# Nanobody design against an Agrococcus YlxR family protein

Target, a YlxR family protein from Agrococcus (possibly one domain of it): MRTCLGCRKREAPSELLRLVARAGFATADQRRRLPGRGAWVHPTAECLAKAEPRLRRALKSDALDTSHLREYAELDSTESQNEGMKHTMDN

Starting nanobody, numbered sequentially rather than by an antibody scheme: QVQLVESGGGLVRTGGSLRLSCAASGSDVSIFLAKWYRQAPGLQREWIATINIFGNTAYASSVEGRFTGSRENEETVYLYLNNLEPEDTAVYYCEVRIAARGRTYWGQGTQVTVSS

Structure prediction before any mutation:
Amino acid sequence: MRTCLGCRKREAPSELLRLVARAGFATADQRRRLPGRGAWVHPTAECLAKAEPRLRRALKSDALDTSHLREYAELDSTESQNEGMKHTMDN
Amino acid sequence: QVQLVESGGGLVRTGGSLRLSCAASGSDVSIFLAKWYRQAPGLQREWIATINIFGNTAYASSVEGRFTGSRENEETVYLYLNNLEPEDTAVYYCEVRIAARGRTYWGQGTQVTVSS
């Protein structure tokens, strides 16, 4: 059993996503093959959002980049989301 | 070094089907977000499908019900194209986000041609 870092409920590991620190990024370890300290989170936007502010402490990585976690649940993405605000090109 | 290759395009008759593949190779290539786009000659590139790390999908209305995206594994996603129409003729591209890289990768594209 593992505890979800987001909602703090206990689950079988098969129900959770393992996250590790890899190359300075919070990285999904879908096959449970990456070495190091892991955090476990329900594969939902809600639990990922709740877990995000706790990940640096949980993985003992103060400089951890967690910014792409919000993209894990993304479904309605276009190129404009990756480019930022297109209408601000005029300086 | 990451390489991203689309494949599976070709010439098919109206009503036919194809399976497109988008495969990443290299060290530590785990796709957490895949999007499919297409571009017909003279038109802007059009988003058509998203497949997230959980296997959830979303589609543009122009293809919903006919196209199906799926994940085979961490390195490969598919786009199944069914009931193809001449208007589906385009170069199809995948865009992926790889967990250990913090950046976006694009393939070179695969041509789909639908004859009437």
């Amino acid at each position: 059993m593992r505890t979800c870092l987001g909602c703090r409920k206990r689950e079988a590991p098969s129900e959770l996503l393992r996250l590790v620190a890899r190359a300075g990024f919070a990285t999904a370890d879908q096959r449970r093959r990456l070495p190091g300290r892991g955090a476990w989170v329900h594969p939902t936007a809600e639990c990922l959002a709740k877990a995000e502010p706790r990940l640096r402490r949980a993985l003992k990585s103060d400089a951890l980049d967690t910014s792409h976690l919000r993209e894990y649940a993304e479904l309605d993405s276009t190129e404009s989301q990756n480019e930022g605000m297109k209408h601000t090109m005029d300086n | 070094q990451v390489q991203l290759v689309e494949s599976g395009g070709g010439l098919v008759r109206t009503g036919g089907s194809l399976r497109l593949s988008c495969a990443a190779s290299g060290s530590d290539v785990s796709i957490f977000l895949a999007k499919w786009y297409r571009q017909a000659p003279g038109l802007q590139r059009e988003w058509i499908a998203t497949i997230n790390i959980f296997g959830n999908t979303a589609y543009a209305s122009s293809v919903e019900g006919r196209f199906t995206g799926s994940r085979e594994n961490e390195e490969t996603v598919y786009l199944y194209l069914n009931n193809l129409e001449p208007e589906d003729t385009a170069v199809y591209y995948c865009e992926v986000r790889i967990a250990a890289r913090g950046r976006t990768y694009w393939g070179q594209g695969t041509q789909v041609t639908v004859s009437s």

Every structure and change in binding described here is a computed prediction, not a measurement.

Trial 1. The CDR2 mutation p.Phe54Ala is predicted to be damaging relative to the starting design, the first reference. The nanobody's Phe54 lies against target Pro43, Leu48, Tyr72 and Ala73, a largely nonpolar patch. With alanine, the model finds no reliable way to place the binder. A methyl group probably cannot cover the surface that the ring does. The reference is unchanged.

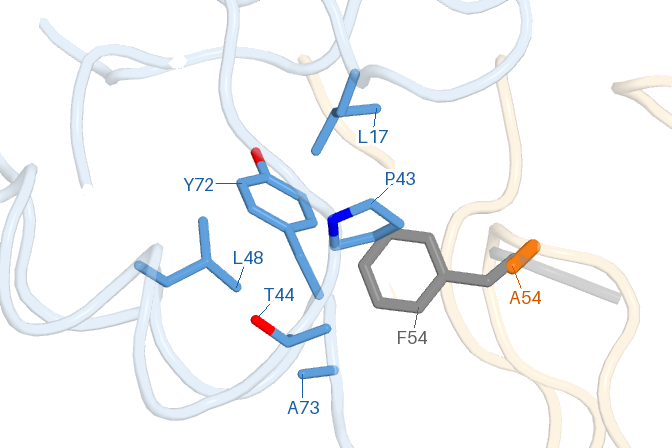
Close-up of p.Phe54Ala near target Pro43, Leu48, Tyr72 and Ala73, with the old side chain gray, the new one orange and target residues blue. The close-ups each come from a single predicted structure, whose polar contacts are dashed; some don't hold up in repeat predictions, and the text doesn't count them.

Trial 2. Combining p.Phe32Ser and p.Phe54Tyr gives a nanobody that is less likely to bind, by the model. In the reference, Phe32 of CDR1 rests on the target's helical residues His68, Glu71 and Tyr72. Serine removes that ring, while tyrosine brings a hydroxyl to the nonpolar patch around binder position 54. The variant's placement is uncertain, and either mutation could be responsible. Both are dropped.

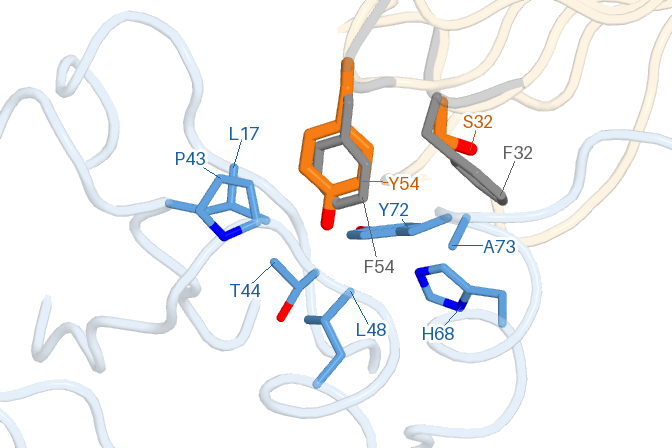
p.Phe32Ser and p.Phe54Tyr, laid onto the reference pose, with target Pro43, Leu48, His68 and Tyr72.

Trial 3. Together, p.Ile53Leu and p.Ala100Ser are predicted to be advantageous. In CDR2, Ile53 contacts target Gln30 and Tyr72. Leucine keeps both, reaches target Ala28 and forms a backbone-to-backbone hydrogen bond with Tyr72. In CDR3, Ser100 only grazes target Arg22, Ala23 and Thr27, as alanine does, and now brushes Phe25 too. The backbone of binder Arg101 also gains a hydrogen bond to target His68. Leucine's different branching may fit better, but neither mutation is isolated. The pair enters the reference.

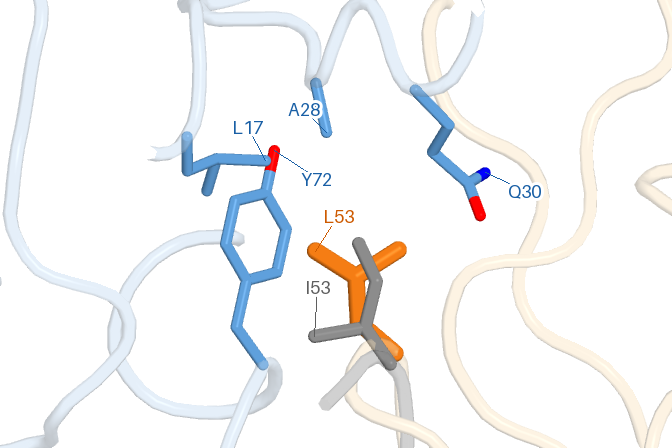
p.Ile53Leu with target Ala28, Gln30 and Tyr72.

Trial 4. With p.Thr50His, the nanobody is less likely to bind, by the model. Thr50 in CDR2 hydrogen-bonds to the backbone of target Asp76. Histidine keeps that bond and packs against target Leu75 and Asp76, and binder Asn52 also meets Leu75. However, binder Leu33 and Lys35 lose their packing and salt bridge, respectively, with target Glu74, and binder Trp47 leaves target Ser77. The larger ring seems to disturb its neighbours' hold on this loop, and Thr50 stays.

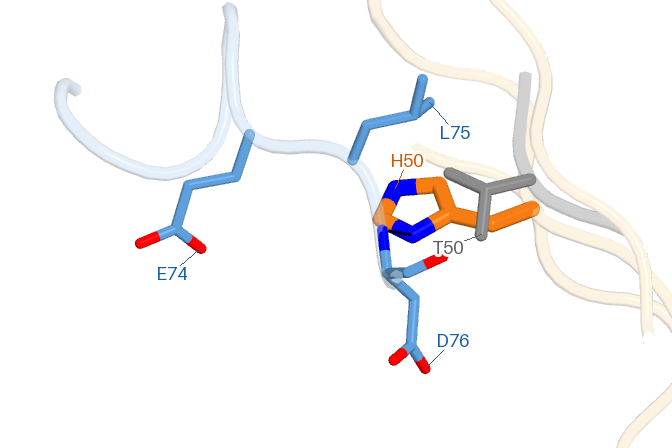
p.Thr50His with target Glu74, Leu75 and Asp76.

Trial 5. The mutation p.Ala58Ser is predicted to be tolerated, with about the same outcome as the reference. Ala58 in CDR2 sits against target Leu75. Serine preserves the contact and adds a hydrogen bond to that residue's backbone. The bond may only repay the cost of taking the hydroxyl out of water. The reference keeps alanine.

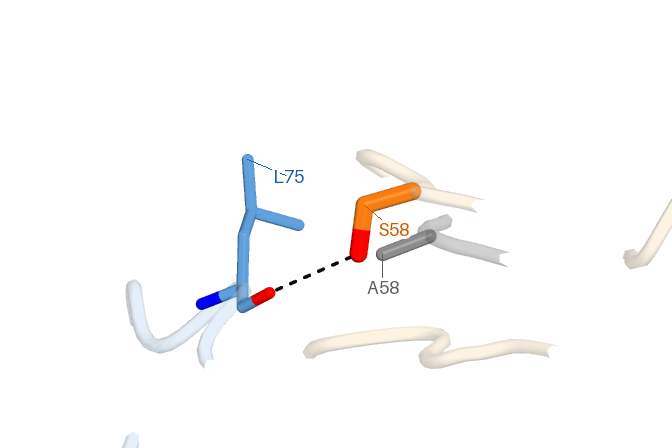
p.Ala58Ser beside target Leu75.

Trial 6. For p.Lys35His, the predicted effect is damaging. Lys35 in CDR1 forms salt bridges with target Glu74 and Asp76, whereas histidine makes no stable contact. The binder shifts and loses two hydrogen bonds, from its Thr50 to the target Asp76 backbone and from its Arg101 backbone to target His68. Shorter and mostly uncharged, histidine is probably a poor partner for this acidic loop. Lys35 is retained.

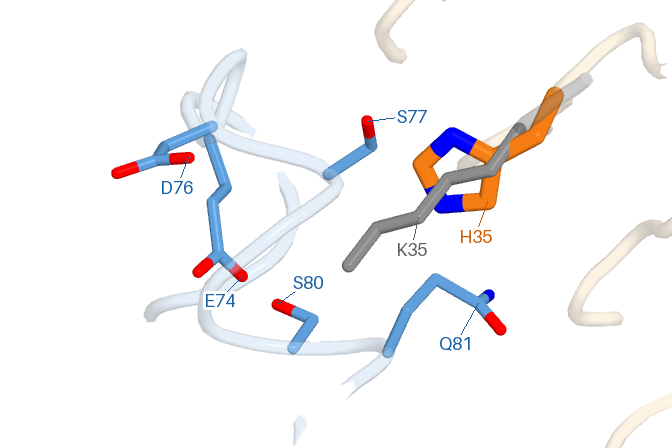
p.Lys35His with target Glu74, Asp76 and Ser77.

Trial 7. On its own, p.Phe32Asn is predicted to be severely damaging. The binder gives up the ring that lies on target His68, Glu71 and Tyr72, and no dependable pose emerges. A small polar amide presumably cannot replace a broad aromatic face against this helix. The mutation is discarded.

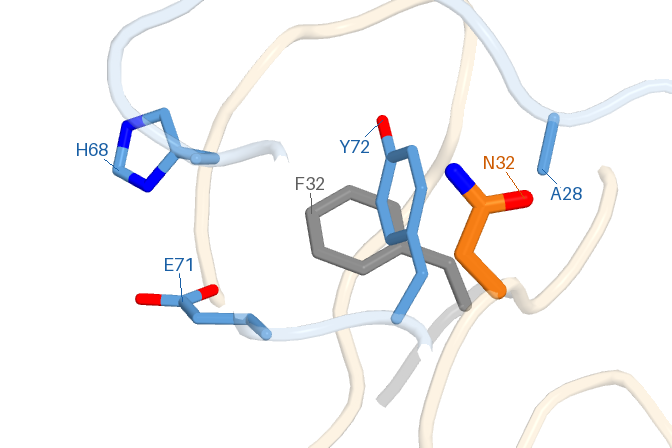
p.Phe32Asn with target His68, Glu71 and Tyr72.

Trial 8. A variant carrying p.Arg97Ile and p.Gly102Ile, both in CDR3, is far less likely to bind, by the model. In the reference, Arg97 forms a salt bridge with target Glu71, and Gly102 lightly touches target Phe25 and His68. The variant cannot be placed with confidence. Lost charge pairing or new bulk at the flexible glycine could each explain this, and neither mutation is kept.

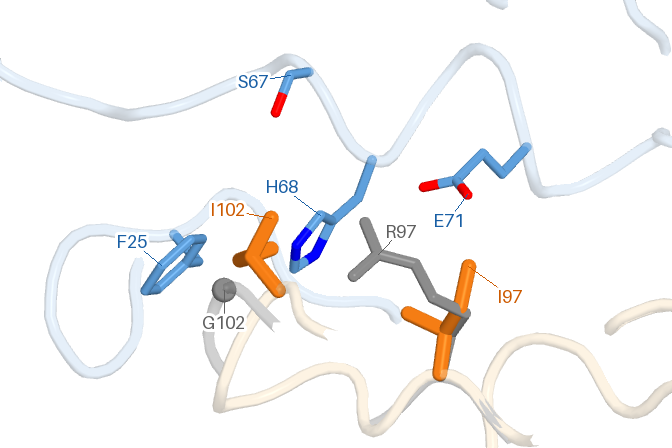
p.Arg97Ile and p.Gly102Ile, laid onto the reference pose, with target Phe25, His68 and Glu71.

Trial 9. The model predicts p.Leu53Gly to be damaging. Glycine keeps the backbone bond with target Tyr72 and adds one from its backbone to target Gln30, but leucine's packing on Ala28, Gln30 and Tyr72 disappears. In the shifted pose, binder Asp28 meets target Ala23, and binder Asn52 gains contacts with target Tyr72 and Leu75. Binder Asn56 leaves Leu75, and the nanobody's framework Glu74 loses its packing and salt bridge with target Arg31. The new contacts apparently do not make up for a nonpolar side chain here, so Leu53 remains.

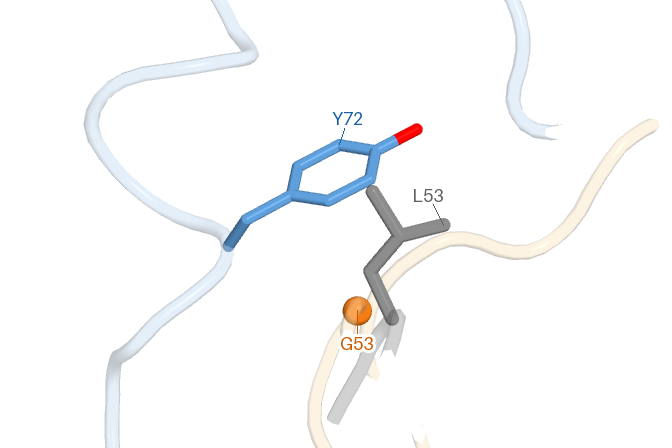
p.Leu53Gly beside target Tyr72, with the earlier binder laid onto the new pose.

Trial 10. Introducing p.Phe32Leu makes the nanobody less likely to bind, by the model. Leucine contacts target Ala28 and Tyr72, giving up phenylalanine's contacts with His68 and Glu71. The binder moves, bringing its Asn52 onto target Leu75 but taking its Phe54 off target Tyr72. The hydrogen bonds from binder Thr50 and Arg101 are lost too. Leucine does less harm than asparagine, which suggests that nonpolar character helps but that the flat ring matters as well. Phe32 stays.

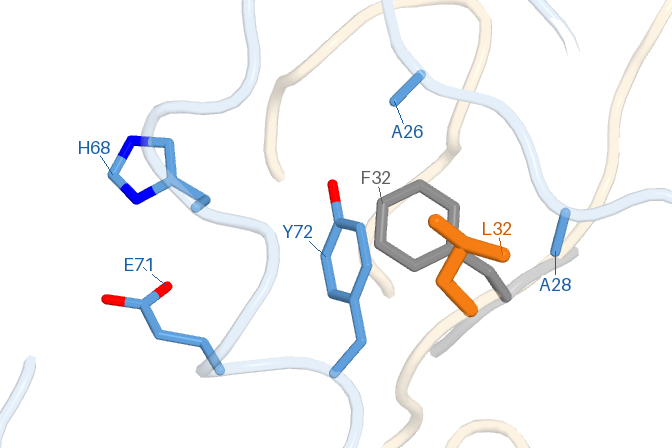
p.Phe32Leu with target Ala28, His68, Glu71 and Tyr72.

Trial 11. The pair p.Thr50Asp and p.Arg103Lys is predicted to be highly damaging. In the reference, Thr50 bonds to the target Asp76 backbone, while Arg103 in CDR3 has no lasting target contact. No trustworthy pose is found for the variant. An aspartate close to target Glu74 and Asp76 could be repelled, although the pairing leaves this unproven. The reference stands.

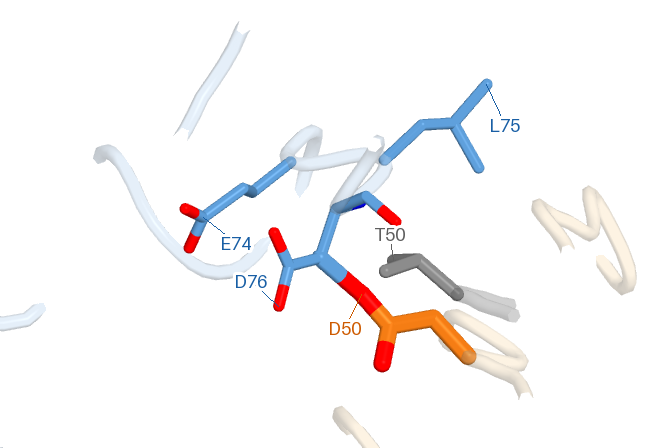
p.Thr50Asp with target Glu74, Leu75 and Asp76.

Trial 12. With p.Phe32Leu and p.Leu33Pro together, binding is much less likely, by the model. The original CDR1 residues cover the target's His68, Glu71 and Tyr72 and its Glu74, respectively, and the variant has no well-defined placement. Since p.Phe32Leu alone costs less, proline appears to add harm, perhaps by constraining the backbone or removing the packing on target Glu74. Neither is carried forward.

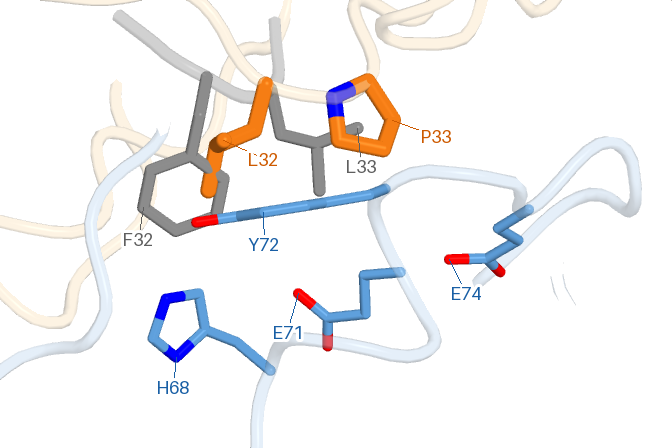
p.Phe32Leu and p.Leu33Pro with target His68, Glu71, Tyr72 and Glu74.

Trial 13. The combination of p.Phe32Ile and p.Arg97Tyr is predicted to be strongly damaging. Both original residues engage the same target helix, Phe32 by packing and Arg97 through its salt bridge with Glu71. The model cannot settle on a pose for the variant. Losing the ring and the charge together plausibly undermines this contact, but their shares cannot be separated. Both mutations are set aside.

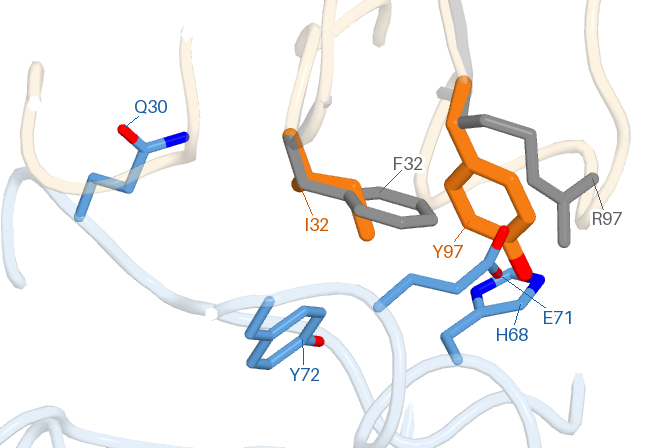
p.Phe32Ile and p.Arg97Tyr, laid onto the reference pose, with target His68, Glu71 and Tyr72.

Trial 14. Pairing p.Ser30Arg in CDR1 with p.Ile98His in CDR3 leaves the nanobody far less likely to bind, by the model. In the reference, Ser30 only skims target Gln30, and Ile98 only skims target His68. The variant yields no convincing pose, and such slight contacts do not explain so large a loss. The reference is unchanged.

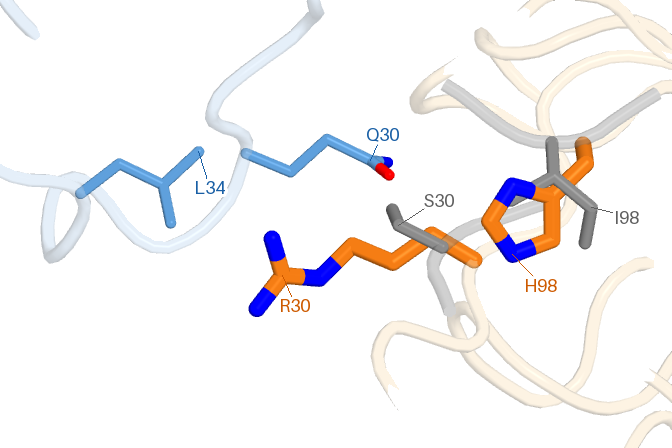
p.Ser30Arg and p.Ile98His with target Gln30 and Leu34.

Trial 15. The single mutation p.Asn52Asp is predicted to be very damaging. Asn52 in CDR2 packs against target Tyr72 and Ala73 and hydrogen-bonds to the Ala73 backbone. With aspartate, the binder's position becomes uncertain. The two side chains are nearly the same size, so the likely causes are the loss of the amide's hydrogen-bond donor and a new negative charge near target Glu74. Asn52 is kept.

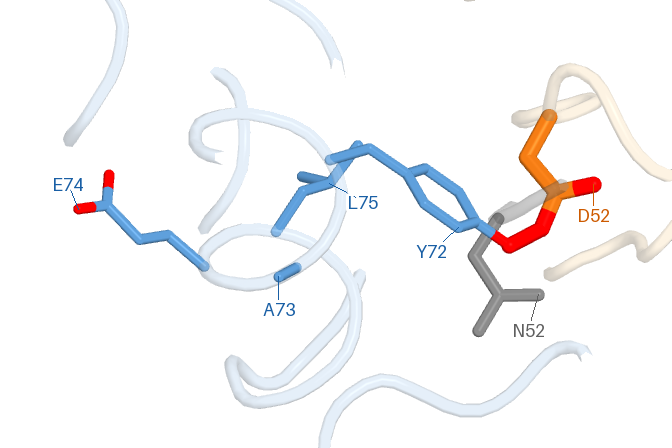
p.Asn52Asp with target Tyr72, Ala73, Glu74 and Leu75.

Trial 16. A nanobody with p.Ala58Trp and p.Ala99Val is much less likely to bind, by the model. The reference's Ala58 touches target Leu75, and its Ala99, in CDR3, touches target Thr27. No reliable complex is predicted for the variant. Tryptophan may be too large where alanine and serine fit, or branched valine may sit badly against the target strand. The trial cannot tell these apart, and both are dropped.

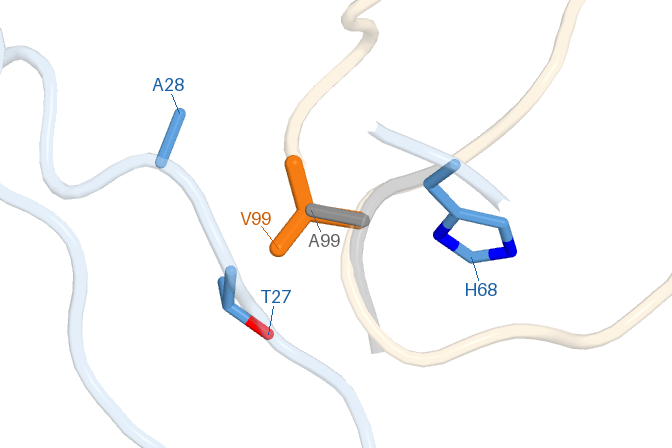
p.Ala99Val, laid onto the reference pose, with target Thr27, Ala28 and His68.

Trial 17. By itself, p.Arg97Asn is predicted to be damaging. The salt bridge with target Glu71 becomes a hydrogen bond, and the binder shifts. Its Ala99 gains contact with target Tyr72 and its Asn52 with target Leu75. However, Asn52 loses both its packing and its bond with target Ala73, and binder Leu53 loses its backbone bond with Tyr72. Arginine's reach and charge seem to help hold the whole pose, and it remains in the reference.

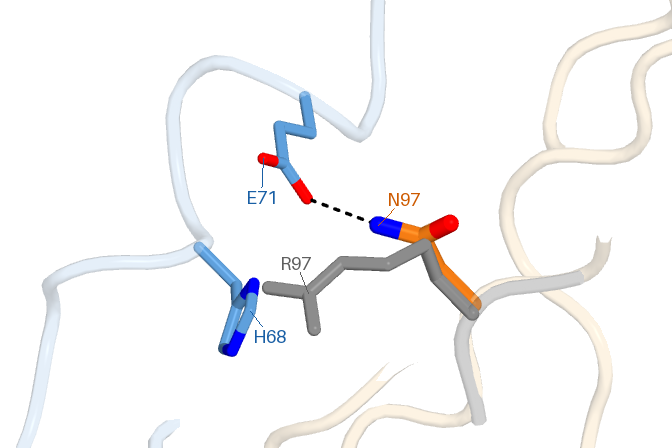
p.Arg97Asn with target His68 and Glu71.

Trial 18. With p.Ala99His, the nanobody is more likely to bind, by the model. Alanine reaches only target Thr27, while histidine packs against Thr27, Ala28 and Tyr72 and hydrogen-bonds to Tyr72. The pose adjusts, costing binder Asn56 its packing on target Leu75 and framework Glu75 its salt bridge with target Arg31. The flat ring probably fills space between the target's strand and helix well enough to outweigh these losses. This variant becomes the reference.

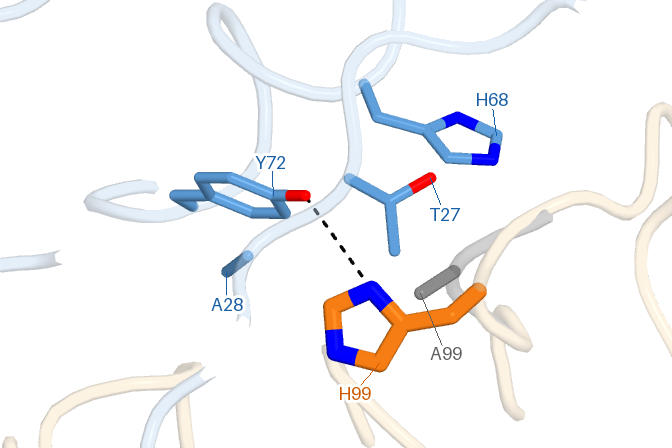
p.Ala99His with target Thr27, Ala28, His68 and Tyr72.

Trial 19. The mutation p.Asn56Glu is predicted to be advantageous. Asn56 in CDR2 now makes only glancing contact with target Leu75, and glutamate packs against it. As the pose shifts, binder His99 loses its hydrogen bond to target Tyr72 and gains one from its backbone to target His68. No salt bridge appears for Glu56, so the benefit may come from its longer side chain rather than its charge. The mutation is carried forward.

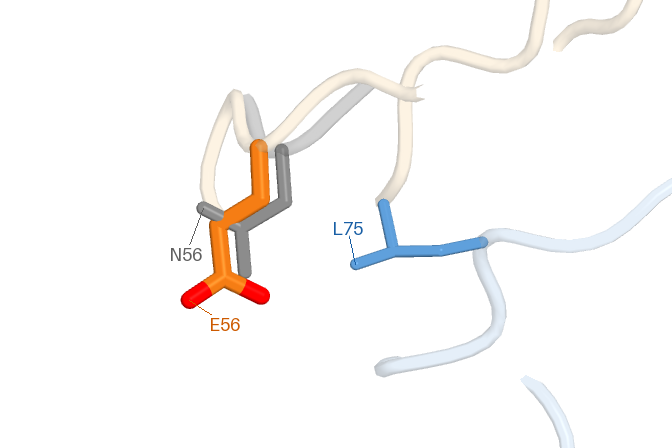
p.Asn56Glu beside target Leu75.

The best design overall carries p.Ile53Leu, p.Asn56Glu, p.Ala99His and p.Ala100Ser. By the model, it is far more likely to bind than the starting nanobody, and its interface is predicted with confidence.

Final sequence: QVQLVESGGGLVRTGGSLRLSCAASGSDVSIFLAKWYRQAPGLQREWIATINLFGETAYASSVEGRFTGSRENEETVYLYLNNLEPEDTAVYYCEVRIHSRGRTYWGQGTQVTVSS

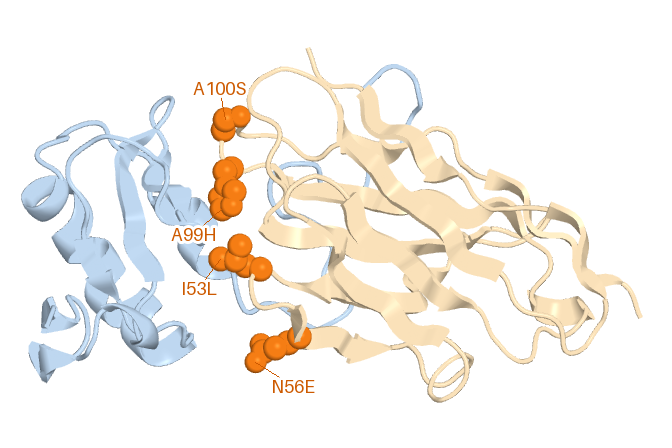
The whole final complex, with the target pale blue, the binder pale orange and the side chains that differ from the start as orange spheres.

Against this target, the predictions favor a binder that surrounds target Tyr72 with rings and nonpolar side chains. Binder Phe32 covers the helix at His68, Glu71 and Tyr72, and Phe54 covers the patch formed by target Leu17, Pro43, Leu48, Tyr72 and Ala73. Leucine suits binder position 53, and histidine at 99 links target Thr27 and Ala28 with Tyr72. The target's acidic residues favor long, positive partners, with binder Lys35 facing Glu74 and Arg97 facing Glu71. Along the target loop from Ala73 to Asp76, the preference is for compact, neutral hydrogen-bonding residues, namely binder Asn52 and Thr50. Target Leu75 accepts alanine or serine at binder position 58 and is better served by glutamate than by asparagine at 56.

The predictions argue against shrinking binder residues 32, 53 or 54, removing the positive charge at 35 or 97, or placing histidine at 50 or aspartate at 52. Aspartate at 50, proline at 33 and tryptophan at 58 are also suspect, though each is seen only alongside another mutation. An added hydrogen bond is not enough in itself, and a mutation is best judged by what happens to the contacts around it as well as to its own.